Editing a minibinder against an Actinomycetes PAS domain

The surface covered by the binder was mostly β-sheet, a spread of aromatic and aliphatic side chains bordered by loops. It belonged to a PAS domain-containing protein from an Actinomycetes bacterium.

Target sequence: MSNLATPAFLVGLDGTLVFYNEAAAELLGVGFEEAGPMAAEEWAGRFDPVGIEGEDVPLDELPLGIALIEGRPAHRALRIRAATGEVQTIEATAFPIVGHEGRSGAIAIFWSVAS

Starting binder: SREQYRQIASALLEAYDAYVERFGEDEEEDEEDRIRRLKRMLRRFKRQAPDAPARFKKAIDYLLKELDN

Every structure and outcome here came from computational prediction, and nothing was measured in an assay.

The binder had 69 residues and three helices. Helix 1 lay along the sheet, while helices 2 and 3 and their connecting loop approached target P73, H75, F95 and W111. Each design was made from and compared with the parent, meaning the best binder up to that point. All edits were to the binder.

Design 1. L12I with F56R was computed to be strongly unfavorable. In the parent, L12 of helix 1 rested on target F95, and F56 of helix 3 on target T93, F95 and W111. The edited binder had no reliable docked position. Putting a charge on that hydrophobic patch may have been costly, but so may the β-branched isoleucine in a helix.

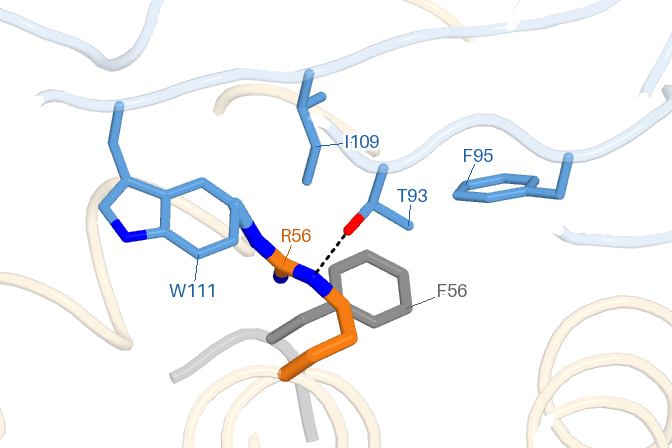
F56R beside target T93, F95, I109 and W111, with the old side chain gray, the new one orange and the target's residues blue. The close-ups each come from a single predicted structure, whose polar contacts are dashed; the text goes by what most predictions agree on, which may be fewer bonds.

Design 2. Q7I, in helix 1, also came out as strongly unfavorable in the computation. The glutamine had touched target L4 and hydrogen-bonded to its backbone. Isoleucine's side chain cannot make such a bond, which may be why the model could not place the binder with confidence.

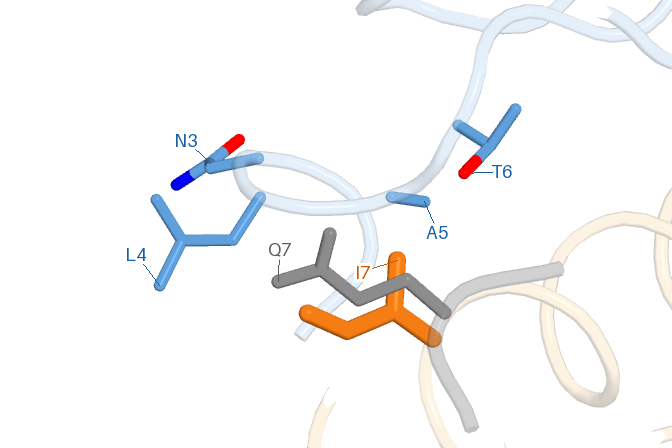
Q7I near target N3, L4, A5 and T6.

Design 3. Together, A11W and A15M were computed to be highly unfavorable. These helix 1 alanines had sat against the target, A11 on T6 and I109, and A15 on I107. No dependable complex emerged, suggesting too little room for at least one of the larger side chains.

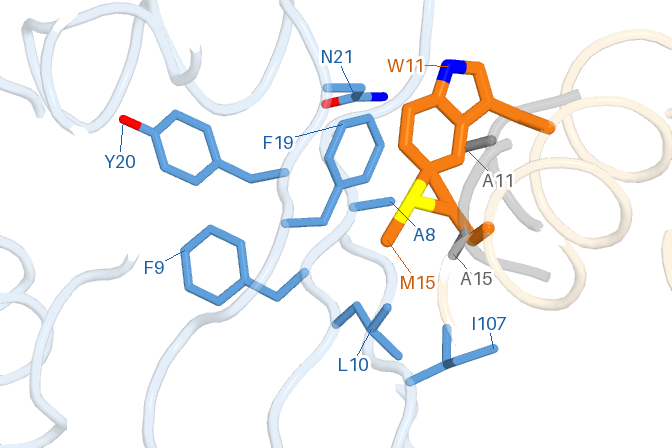
A11W and A15M near target A8, F9, L10, F19 and I107.

Design 4. Q7N was computed to be neutral, and the parent stayed. Asparagine kept both the backbone hydrogen bond and the packing at target L4, though binder E25 lost its contacts with the side chain of target H100. Set beside Q7I, this suggested that the amide mattered more than the length.

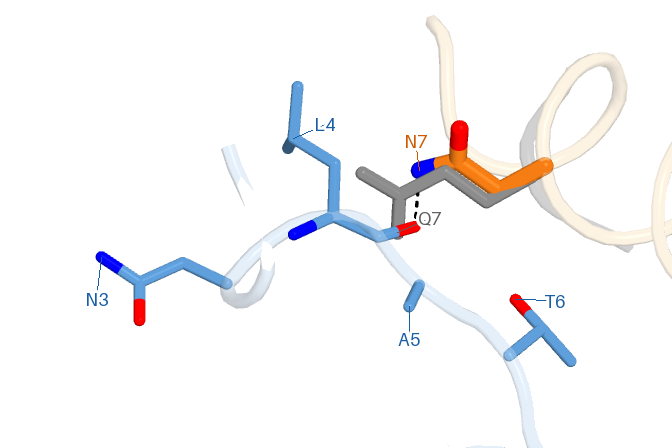
Q7N beside target N3, L4, A5 and T6.

Design 5. F45Y with F56M was computed to be favorable and became the parent. In helix 2, the tyrosine kept phenylalanine's contact with target F95 and also reached P73. The flexible, nonpolar methionine still covered target T93, F95 and W111. Binder D51 gained packing on target H75, while binder E25 let go of the target's H100 side chain. Closer packing was a plausible cause, though neither edit could be credited alone.

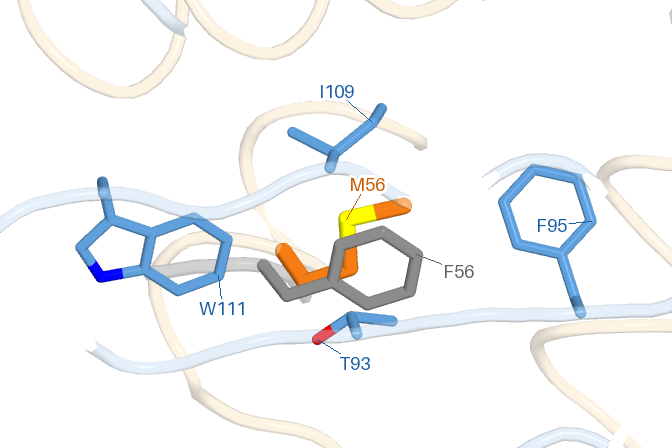
F56M against target T93, F95, I109 and W111.

Design 6. For L12K, the computed outcome was sharply unfavorable. Leucine had nestled against target F95 and I109, and with lysine the binder's placement became uncertain. Burying a charge between those nonpolar side chains was the likely penalty.

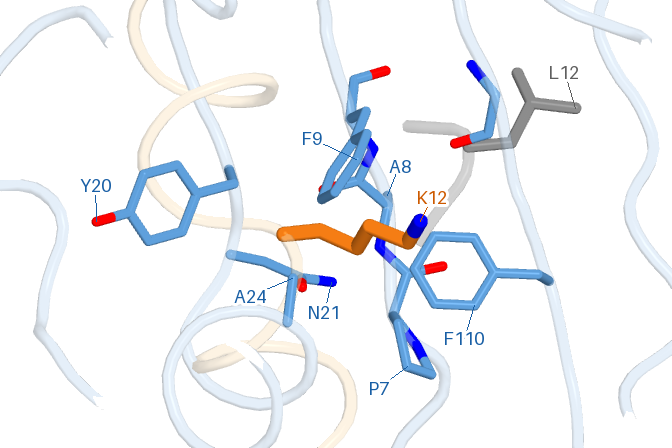
L12K, laid onto the parent's pose, with target P7, A8, F9, A108 and F110.

Design 7. Q48R, in helix 2, made no appreciable computed difference and was not kept. Glutamine had touched target P73. Arginine retained that contact, added target R72 and hydrogen-bonded to the backbone of target G71, yet the extra contacts brought no benefit.

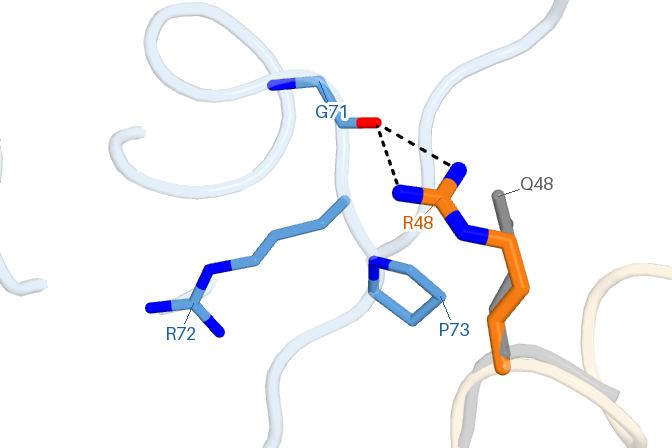
Q48R beside target G71, R72 and P73.

Design 8. The pair I8A and R44Y was computed to be very unfavorable. In helix 1, alanine still reached target W111, as isoleucine had. In helix 2, arginine had only grazed target V98, and tyrosine found no stable partner. Binder Y45 gained contacts with target P96, but binder D51 lost target H75 and binder P53 lost target E91. The connecting loop seemed to have loosened, and either edit could have been responsible.

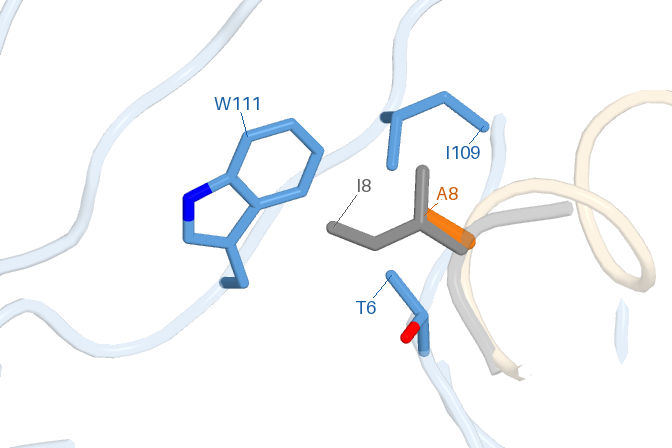
I8A near target T6, I109 and W111.

Design 9. R55E, in helix 3, was computed to be favorable, and it joined F45Y and F56M in the new parent. Glutamate lay against target W111 just as arginine had, while binder P53 lost its contact with target E91. These contacts did not explain the gain. The charge reversal may have suited the binder's own helix or its overall electrostatics.

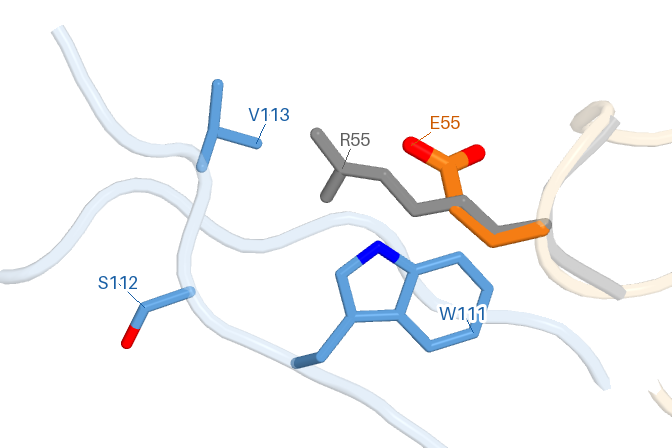
R55E beside target W111, S112 and V113.

Design 10. M41L, in helix 2, was neutral by computation and was left behind. Methionine had touched target I97, whereas leucine touched F95, and binder D26 gained a hydrogen bond to target H100. One hydrophobic contact apparently stood in for another.

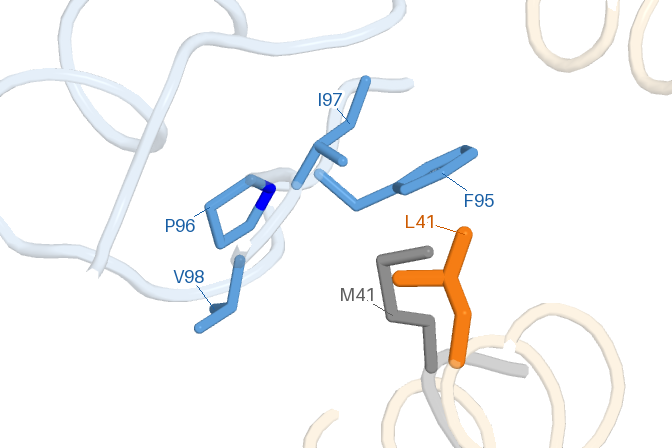
M41L near target F95, P96, I97 and V98.

Design 11. Y16L, in helix 1, was computed to be unfavorable. Leucine packed against target I107, which tyrosine had only brushed, and binder M56 regained target W111. However, binder I8, Y19 and R22 lost target I109, S104 and F32, respectively. The local gain may have come at the price of shifting the whole helix.

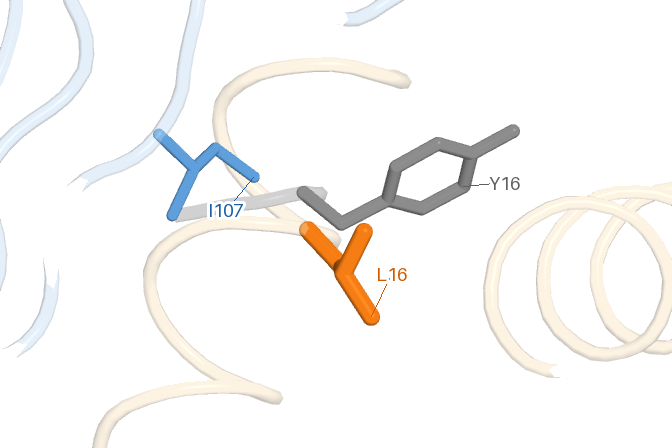
Y16L beside target I107.

Design 12. Combining Y16L with E28G was likewise unfavorable in the computation. Leucine again met target I107, and loop position 28 had no lasting target contact before or after. Binder Q4 gained a hydrogen bond to the target's S112 backbone, but binder Q7 lost its bond to L4, and the same I109 and S104 contacts disappeared. Glycine did not rescue Y16L.

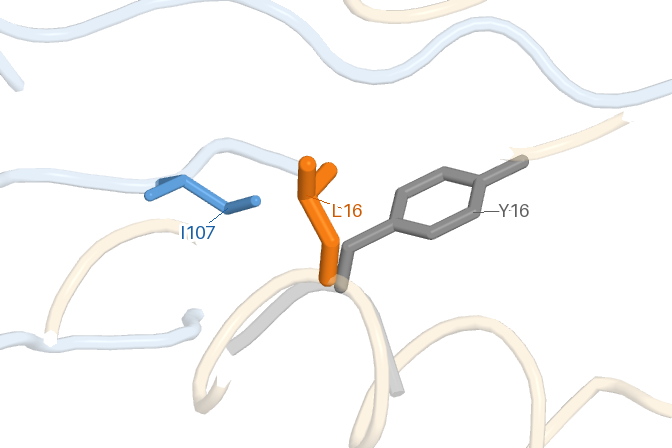
Y16L, in the design also carrying E28G, beside target I107.

Design 13. Q48R, now on the parent carrying R55E, was computed to be unfavorable. Arginine again added target G71 and R72 to the P73 contact, but binder M41 came away from target I97. Placing a positive charge near target R72 may have offset the new hydrogen bond in both attempts, although that did not explain why their outcomes differed.

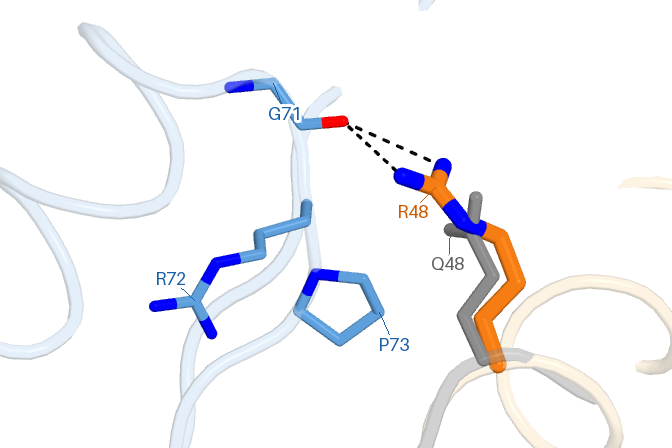
Q48R near target G71, R72 and P73.

Design 14. Q48R with L63Y gave a strongly unfavorable computed result. Arginine touched only target P73, like the glutamine it replaced, and position 63 in helix 3 held no consistent target contact as either residue. Binder M56 picked up target W111, while binder I8 and R22 lost target I109 and F32. Since Q48R alone had cost less, the bulky tyrosine may have disturbed the binder's own packing.

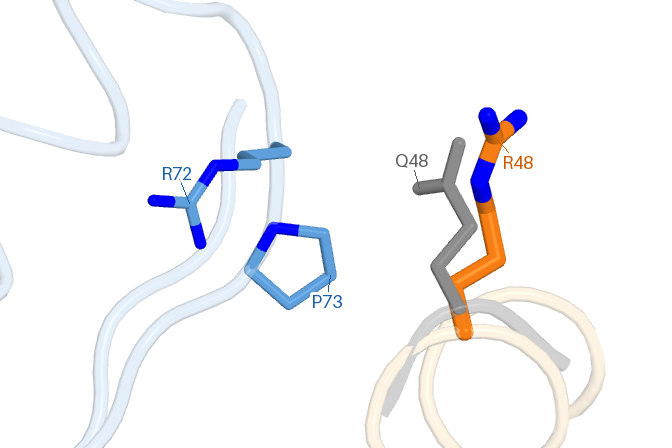
Q48R, in the design also carrying L63Y, beside target R72 and P73.

Design 15. Q7N with A11R was computed to be severely unfavorable. Q7 had bonded to the target's L4 backbone and A11 had lain against target T6, but the edited binder had no trustworthy pose. Because Q7N had been tolerated on an earlier parent, crowding by arginine at position 11 was the likelier cause.

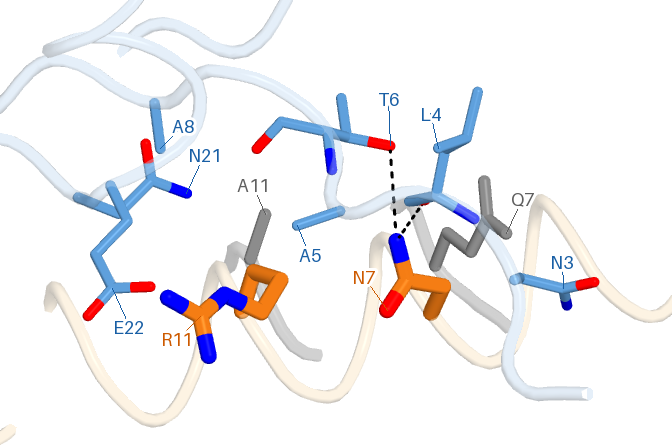
A11R and Q7N near target L4, T6, A8, N21 and E22.

Design 16. R2A and A54E together were computed to be neutral and were not carried forward. Neither position, at the N-terminus or in helix 3, engaged the target steadily before or after, which fitted the outcome. Binder R22 lost target F32 without evident cost.

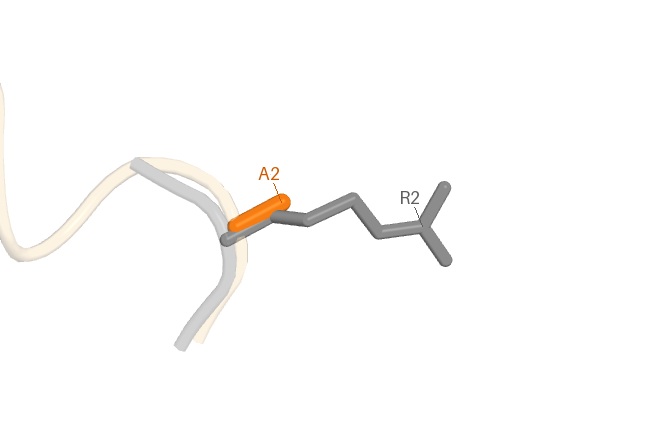
R2A, with no target residue close enough to be drawn.

Design 17. With I8F, the computed effect was unfavorable. Phenylalanine touched target I109 and W111, as isoleucine had, and binder A11 and A59 gained contacts with those two residues, respectively. But binder L12 lost target I109, R22 lost target F32, and Y45 lost a hydrogen bond it made to target T93 in the parent. The larger ring probably displaced its neighbors.

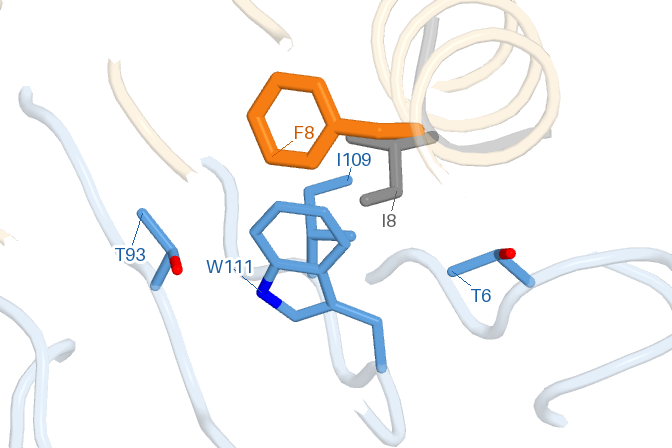
I8F among target T6, T93, I109 and W111.

The best binder overall was design 9, carrying F45Y, R55E and F56M. It was computed to be far more favorable than the start, with a confidently predicted interface.

Final binder: SREQYRQIASALLEAYDAYVERFGEDEEEDEEDRIRRLKRMLRRYKRQAPDAPAEMKKAIDYLLKELDN

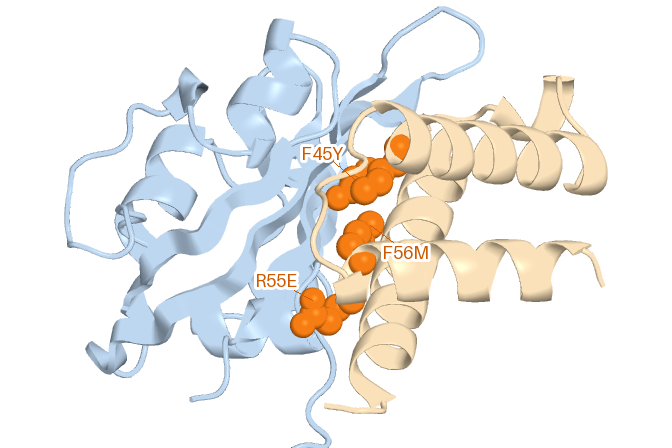
The final complex, with the target pale blue, the binder pale orange and the side chains that differ from the start as orange spheres.

For this target, the predictions favored a close-fitting, nonpolar face on helix 1. Binder I8 and L12 supplied medium-sized aliphatic side chains for target F95, I109 and W111, while A11 and A15 stayed small against target T6 and I107. Position 7 did best with an amide able to bond to the target's L4 backbone, and tyrosine was preferred to leucine at 16. Binder E14, Y19 and R22 extended the interface to target N21, I97 and V18, though they were never edited.

On the other helices, the predictions favored Y45 and M56 as a pair around target T93 and F95, glutamate over arginine at 55, and either methionine or leucine at 41. They argued against charge at 12, and against aromatic bulk at 8 or arginine at 48. From paired edits, and so less certainly, they also argued against charge at 56 and larger residues at 11, 15 or 63. An added contact was no guarantee of a better predicted interface, especially when others were lost around it.